# Side-chain replacements in a minibinder against an AMP-binding enzyme

The target is an AMP-binding enzyme from Pseudomonadota.

Target sequence, possibly a single domain: RVYRSGDLTRGRPDGVVDYLGRVDHQVKIRGFRIELGEIEARLREQDSVGETVVVAQESPTGKQLVAYVVPADANLADQAEFRDSLRRALKTRLPDYMVPTHFMFLAQMPLT

Starting minibinder: QIVEREFKDDGPYYPERIFYFLRDAGASEQKAEDVTFLIQFLFENAKEKSPARLRFDAEKETATIEFDGLTITLQ

Modelled complex:
Amino acid sequence: RVYRSGDLTRGRPDGVVDYLGRVDHQVKIRGFRIELGEIEARLREQDSVGETVVVAQESPTGKQLVAYVVPADANLADQAEFRDSLRRALKTRLPDYMVPTHFMFLAQMPLT
Amino acid sequence: QIVEREFKDDGPYYPERIFYFLRDAGASEQKAEDVTFLIQFLFENAKEKSPARLRFDAEKETATIEFDGLTITLQ
Repeated sequence: RVYRSGDLTRGRPDGVVDYLGRVDHQVKIRGFRIELGEIEARLREQDSVGETVVVAQESPTGKQLVAYVVPADANLADQAEFRDSLRRALKTRLPDYMVPTHFMFLAQMPLT
Repeated sequence: QIVEREFKDDGPYYPERIFYFLRDAGASEQKAEDVTFLIQFLFENAKEKSPARLRFDAEKETATIEFDGLTITLQ
């Protein structure tokens, strides 16, 4: 996997952003129509998750699903284990193509 | 070894600059990609343009981003 000069587009979340927020949370990735809100809802079902936003972000290999998560416990000690736990929980509820490839753990959701 | 650099949303090439800054500093490909995604997310969702100050500790493979008064750590 390699970044190349000029291969990156300026990243932005998919969807239409306006004063009411996004008009819809649907994205297309590899021919699948994906509801980002369904992924977010499944993450919010986990008691360990405080807040979350799921976005599609461009990379040199195509769009990737990225989950931004504020853990319910501010003293999260092992991010790798937390990530694996969330990924496992999502796999029981969602098809594989809806499971985020990246999880970012934040102390608070920026930009409200 | 701790390195740091400021990045701005100043054109289409800043993500590549973040990525290779981190790779040159010894970050894994995954860490460099994660930090690049995070900074892109911050820039795309900011109400006002703000720079991001990135600090990377190569020994711990830990990135800290100062952005708009917030401090965000990716370990």

Every structure described here, like every gain, loss or neutral effect, is a computational estimate rather than a measurement.

## Q40S/L42F/F67L/L70H

Q40S/L42F/F67L/L70H is computed to be roughly neutral against the starting design, which remains the parent, meaning the best design so far. In a shifted pose, Phe42 adds target Leu106 to its contact with Pro110, and position 70 trades target Pro110 for a hydrogen bond to Gln108. Positions 67 and 74 lose target Leu111 and Met104, respectively, while position 40 still only grazes Gln57. Gains and losses may cancel.

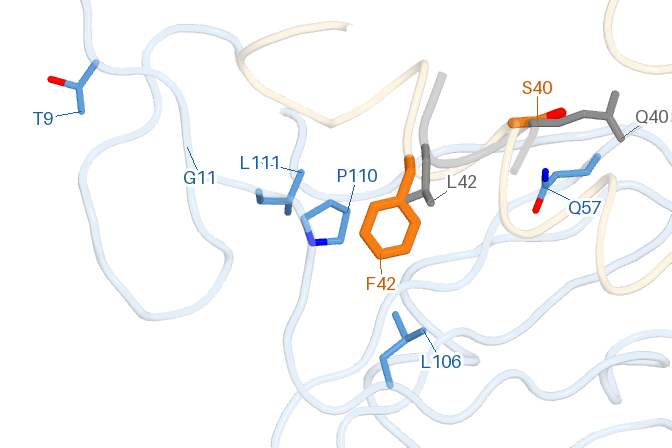
L42F and Q40S near target Gln57, Leu106 and Pro110, with old side chains gray, new ones orange and target residues blue. Only one of the repeated predictions is pictured each time, with dashes for its possible hydrogen bonds; the description keeps to bonds found in a majority of the models.

## F37H

The predicted effect of F37H is strongly negative. From the binder's second helix, Phe37 lies against target Gln57, Ser59, Gln64, Val66, His102 and Met104. Histidine keeps the main-chain hydrogen bonds to target Gln57 and Tyr68 but rests only against Gln57. The pose shifts, and binder Glu33 loses its hydrogen bond to target His102. In this background, the smaller, more polar ring seems to fill the site poorly.

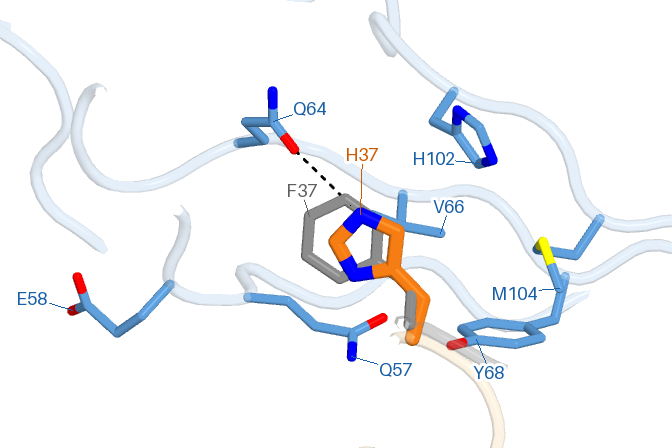
F37H among target Gln57, Gln64, Val66, Tyr68, His102 and Met104.

## L38A/F41W

L38A/F41W is heavily disfavored by the calculation. Tryptophan preserves the contacts of binder Phe41 with target Tyr68 and Pro110 and also reaches Leu106 and Met109, whereas alanine at position 38 nearly loses Tyr68. Either the bulkier ring or the shortened neighbor could be responsible.

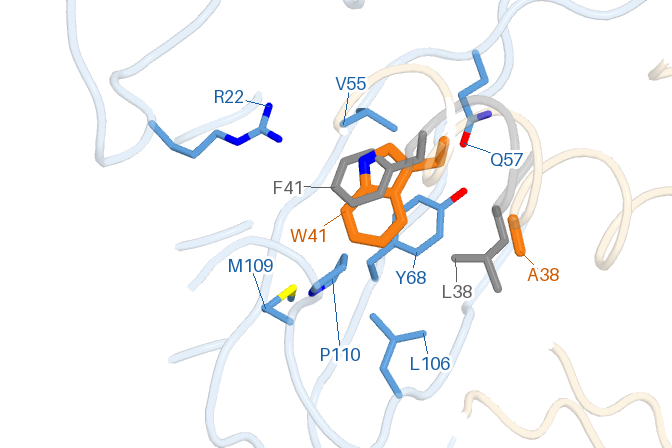
F41W and L38A beside target Tyr68, Leu106, Met109 and Pro110.

## G11A/K31M/D34M/F37H

G11A/K31M/D34M/F37H is computed to be favorable, and all four replacements pass into the new parent. Binder Met34 spans target His102 and Met104, where aspartate met only Met104. In a shifted pose, His37 retains target Gln57, Ser59 and Val66 and hydrogen-bonds to Gln64. Binder Glu33 also bonds to Gln64, and the backbone of binder Thr73 to target Gln79. Positions 11 and 31 have no lasting contact before or after.

F37H alone is strongly disfavored, so context matters. The flexible, nonpolar methionine may help seat the helix so that histidine finds a polar partner, but no mutant isolates its contribution.

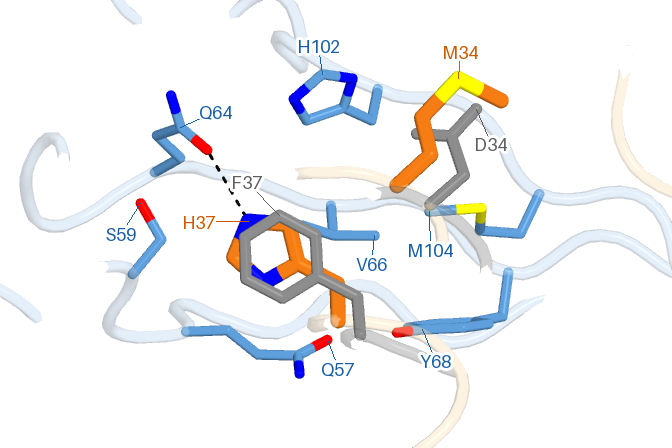
F37H and D34M with target Gln57, Ser59, Gln64, His102 and Met104.

## F41N

For F41N, the predicted effect is large and negative. In the parent, Phe41 rests on target Val53, Tyr68 and Pro110; with asparagine, the binder cannot be placed reliably. A small polar amide is probably a poor substitute for an aromatic ring on this hydrophobic patch.

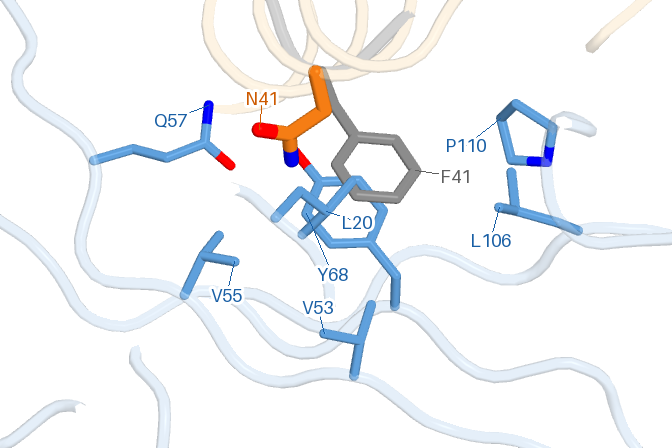
F41N laid onto the parent's pose, near target Val53, Tyr68 and Pro110.

## E29R/Q30M/L38P/F41I

The calculation strongly disfavors E29R/Q30M/L38P/F41I. In the parent, Glu29 touches target Thr61, Gln30 and Leu38 are marginal to the interface, and Phe41 covers the hydrophobic patch. The mutant has no dependable pose to compare. Proline may disrupt the second helix, and isoleucine removes the aromatic ring, but the four effects cannot be separated.

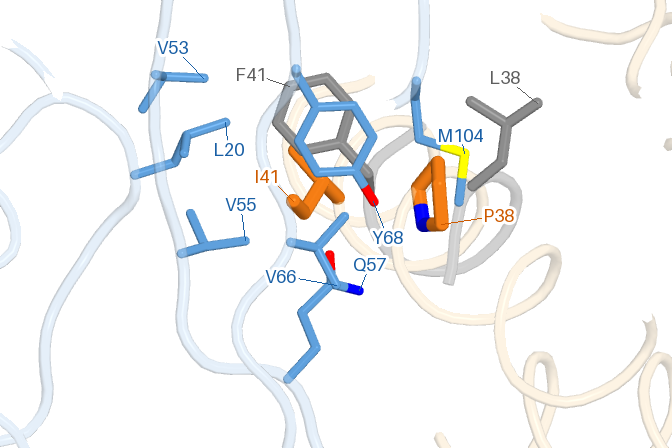
F41I and L38P superimposed on the parent's pose, with target Val53, Tyr68 and Met104.

## F41R

F41R is computed to be highly unfavorable. The parent's contacts with target Val53, Tyr68 and Pro110 give way to an uncertain placement of the binder. Arginine is large but charged, which suggests that size alone does not satisfy this nonpolar site.

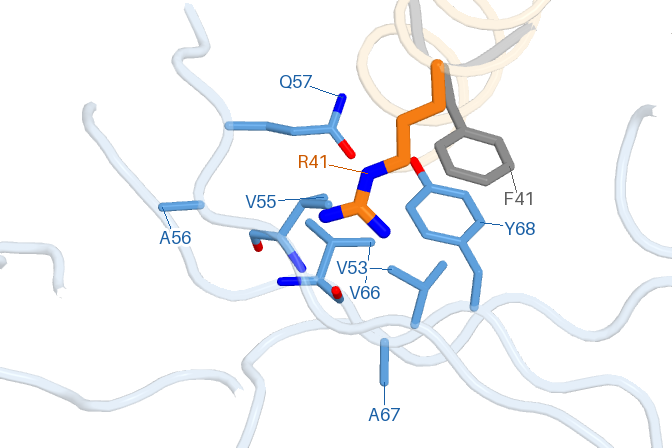
F41R laid onto the parent's pose, among target Val53, Val55 and Tyr68.

## F19L/Q40H

F19L/Q40H has a strongly negative predicted effect. Phe19, in the binder's first helix, leans on the target loop at Pro60 and Thr61, whereas leucine scarcely reaches Pro60. His40 lacks the hydrogen bond that the parent's Gln40 makes to the backbone of target Glu58. The pose shifts, and binder Thr73 loses its bond to target Gln79. Both replacements plausibly loosen the hold around this loop.

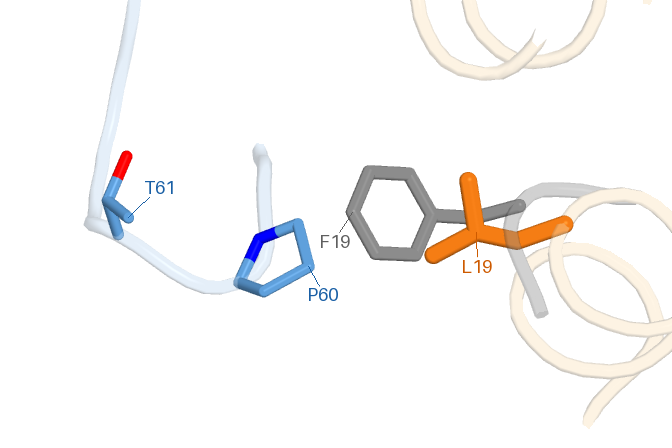
F19L next to target Pro60 and Thr61.

## Q30T

Q30T is favored by the calculation and is carried into the parent. Glutamine and threonine at this second-helix position both merely brush target His102, so the contacts do not explain the gain.

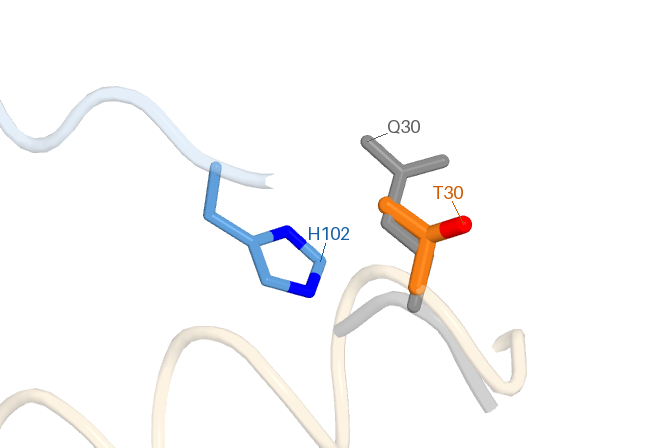
Q30T beside target His102.

## K8R

The predicted effect of K8R is negligible, and the parent keeps lysine. Neither side chain in this binder loop engages the target steadily, and the positive charge is conserved.

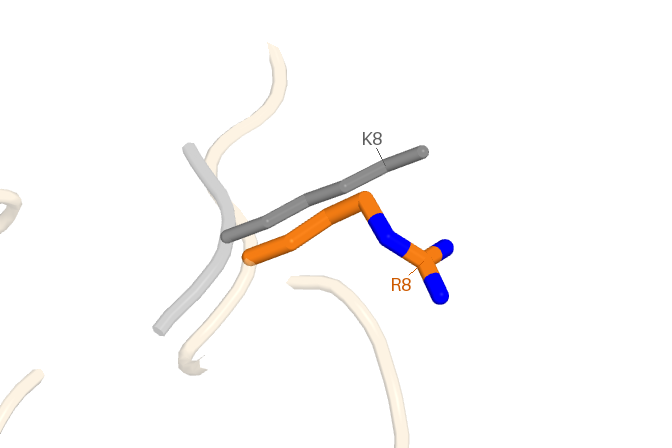
K8R, with no target residue close enough to be drawn.

## F41V/N45Y

F41V/N45Y is computed to be very unfavorable. In the current parent, Phe41 meets target Tyr19, Tyr68 and Pro110, and Asn45 meets target Leu111. No trustworthy pose emerges for the mutant. Valine may be too short to replace the ring despite being hydrophobic, although the bulky Tyr45 could also contribute.

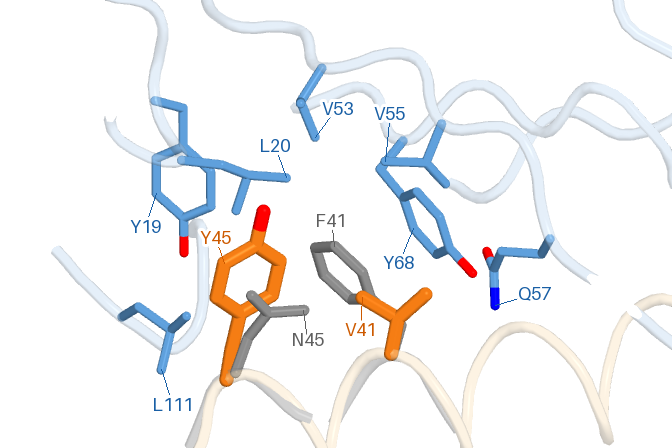
F41V and N45Y overlaid on the parent's pose, with target Tyr19, Tyr68 and Leu111.

## H37S

The calculation heavily disfavors H37S. Serine retains the main-chain hydrogen bonds to target Gln57 and Tyr68 but gives up the packing against Gln57, Ser59 and Val66 and the bond to Gln64. Binder Glu16 and Glu33 lose contacts too. The backbone bonds are apparently insufficient without a side chain that fills the site.

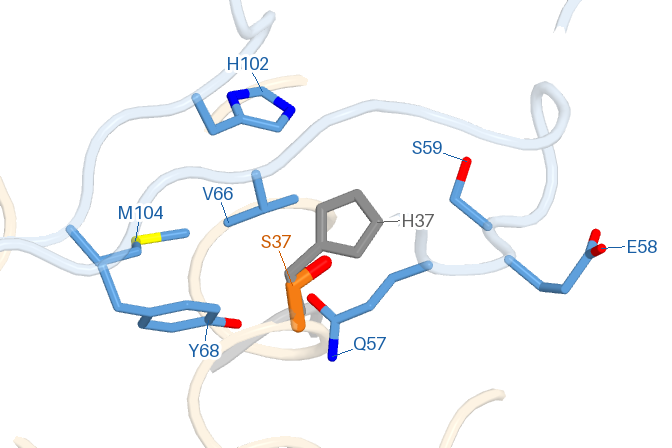
H37S among target Gln57, Ser59, Val66 and Tyr68.

## F41N in the Thr30 parent

Made in the parent carrying Thr30, F41N again has a large negative predicted effect. The binder adopts a different pose, in which Asn41 bonds to the backbone of target Leu20 and touches Gly21. These contacts seem not to compensate for those the phenylalanine makes with target Tyr19, Tyr68 and Pro110.

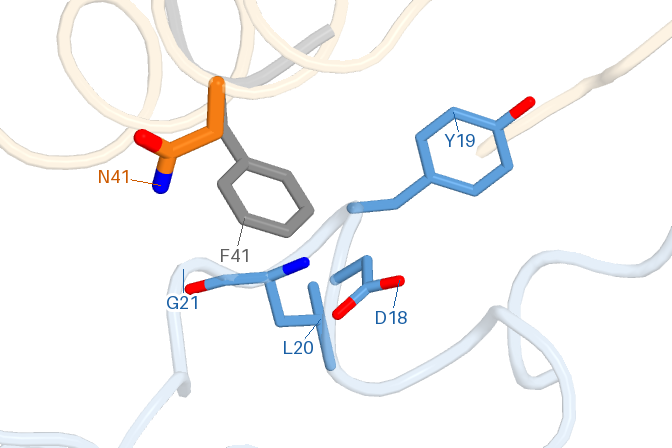
F41N near target Leu20 and Gly21, with the parent laid onto the new pose.

## E29F

E29F is computed to be unfavorable. The ring adds target Pro60 to the existing contact with Thr61, but binder Glu16 loses Pro60 and binder Phe19 loses Thr61. Binder Glu33 exchanges its hydrogen bond to target Thr61 for one to Ser59. The larger side chain may therefore gain its contact at its neighbors' expense.

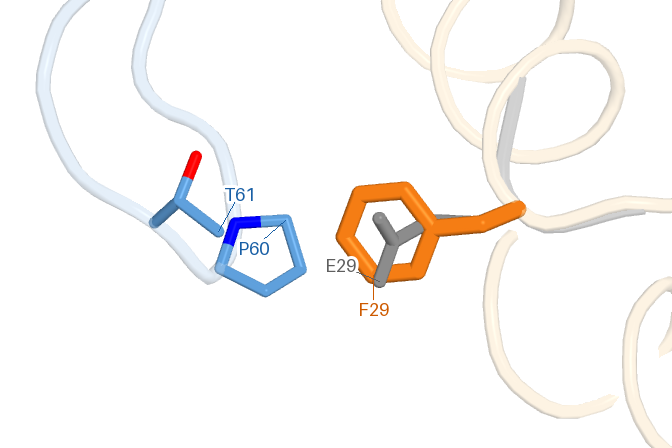
E29F beside target Pro60 and Thr61, with the parent laid onto the new pose.

## T30Y

The predicted effect of T30Y is sharply negative. Tyrosine settles against target His102, which threonine hardly reaches, and binder His37 gains that contact too. However, binder Met34 loses His102, while Thr73 and Leu74, in the binder's fourth strand, lose target Gln79 and Met104. A large ring here may displace the methionine and ease the strand away.

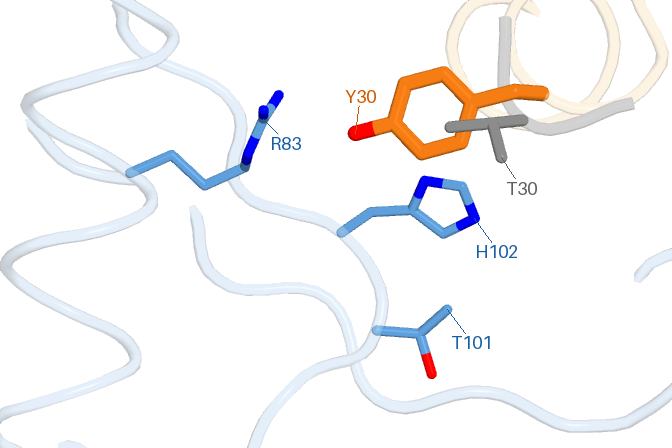
T30Y with target Arg83, Thr101 and His102.

## F19Y/T30Q

F19Y/T30Q is disfavored by the calculation. Tyr19 keeps target Pro60 but not Thr61, and binder Glu16, Glu29 and Glu33 also lose packing on that loop, although binder Lys47 gains target Thr112. Position 30 still only skims target His102. Because T30Q reverses a favorable replacement, the loss cannot be assigned to the added hydroxyl at position 19.

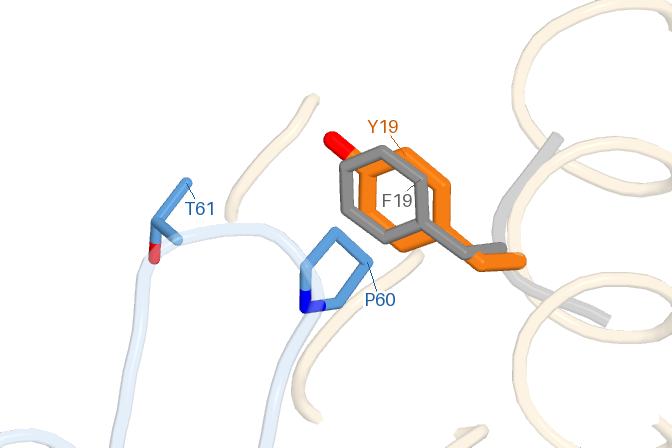
F19Y next to target Pro60 and Thr61.

## E16L

E16L has a negative predicted effect. Glu16, in the binder's first helix, lies against target Pro60, which leucine only grazes. Binder Phe19, Glu29 and Glu33 all lose their packing against target Thr61, suggesting that the glutamate helps keep both helices aligned with the loop.

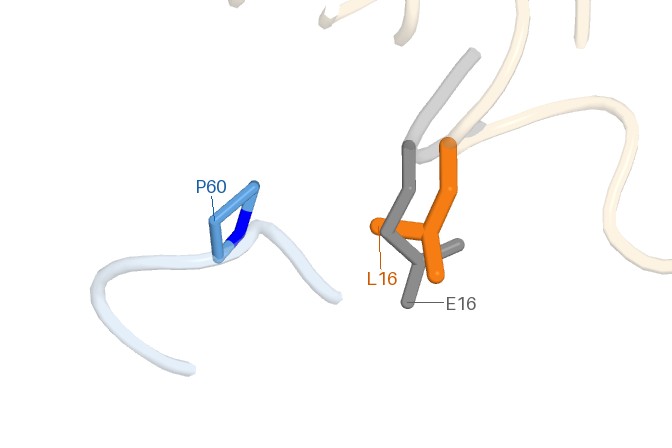
E16L beside target Pro60.

## H37I

H37I is computed to be unfavorable, though less so than H37S. Isoleucine contacts target Gln57, Ser59, Gln64, Val66 and Met104, but the side-chain hydrogen bond to Gln64 and the main-chain bond to Tyr68 disappear. Even with new contacts from binder Glu33 and Thr36, nonpolar bulk appears to replace only part of what histidine provides.

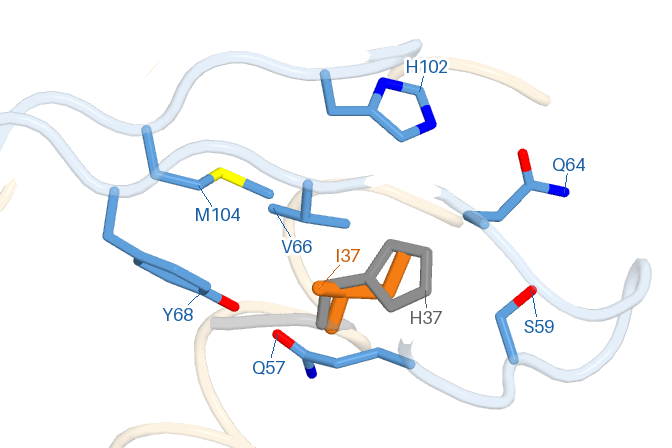
H37I among target Gln57, Ser59, Gln64, Val66, Tyr68 and Met104.

## A46Q/I72V

The predicted effect of A46Q/I72V is positive, and both replacements are kept. Position 46, in a binder loop, gives up a faint contact with target Leu111, while Val72 sits against target Leu106 as isoleucine does in the parent. Target Pro110 gains binder Asn45 as a partner and loses Leu70. These small rearrangements neither explain the gain clearly nor single out one replacement.

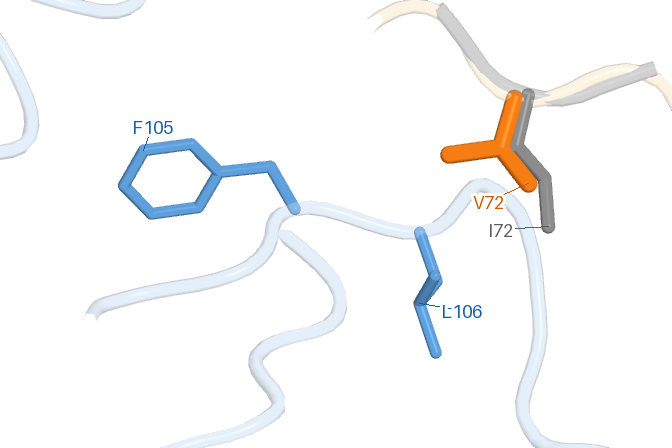
I72V near target Phe105 and Leu106.

## G11A/Q30T/K31M/D34M/F37H/A46Q/I72V

The best design overall combines these seven replacements. It is computed to be far more favorable than the starting design, and its interface is predicted with confidence.

Final minibinder: QIVEREFKDDAPYYPERIFYFLRDAGASETMAEMVTHLIQFLFENQKEKSPARLRFDAEKETATIEFDGLTVTLQ

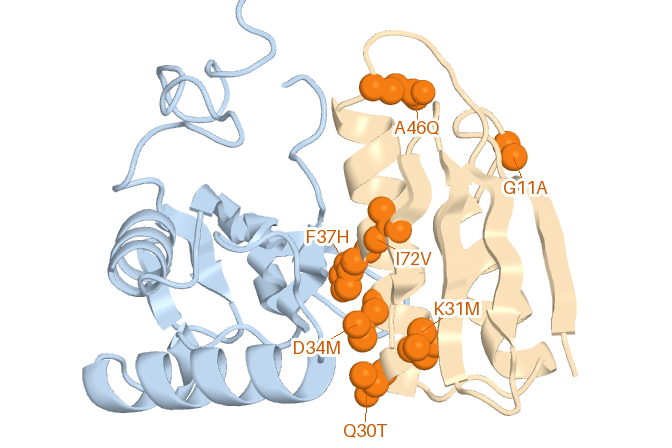
The whole final complex, with the target pale blue, the binder pale orange and side chains that differ from the start as orange spheres.

The predictions favor an interface carried by the binder's second helix, especially positions 37 and 41. At 41 they prefer phenylalanine against target Tyr68 and Pro110. Asparagine and arginine are strongly disfavored there, as are the mutants with tryptophan, isoleucine or valine, although those carry other replacements too. At 37 they prefer a side chain that both fills the site at target Gln57, Ser59 and Val66 and hydrogen-bonds to Gln64. Histidine does so in the background that includes Met34, whose nonpolar chain covers target His102 and Met104, but not as a lone replacement in the starting design.

Around this center, the predictions favor keeping binder Glu16, Phe19 and Glu29 against the target loop at Pro60 and Thr61, with the polar Glu33 and Gln40 supplying hydrogen bonds. The binder's fourth strand adds nonpolar Val72 and Leu74 against target Leu106 and Met104, and a backbone bond from Thr73 to target Gln79. At binder position 30, the small threonine is preferred. The results argue against aromatic rings at 29 or 30, which gain a contact while their neighbors lose others, and, less directly, against proline within the second helix.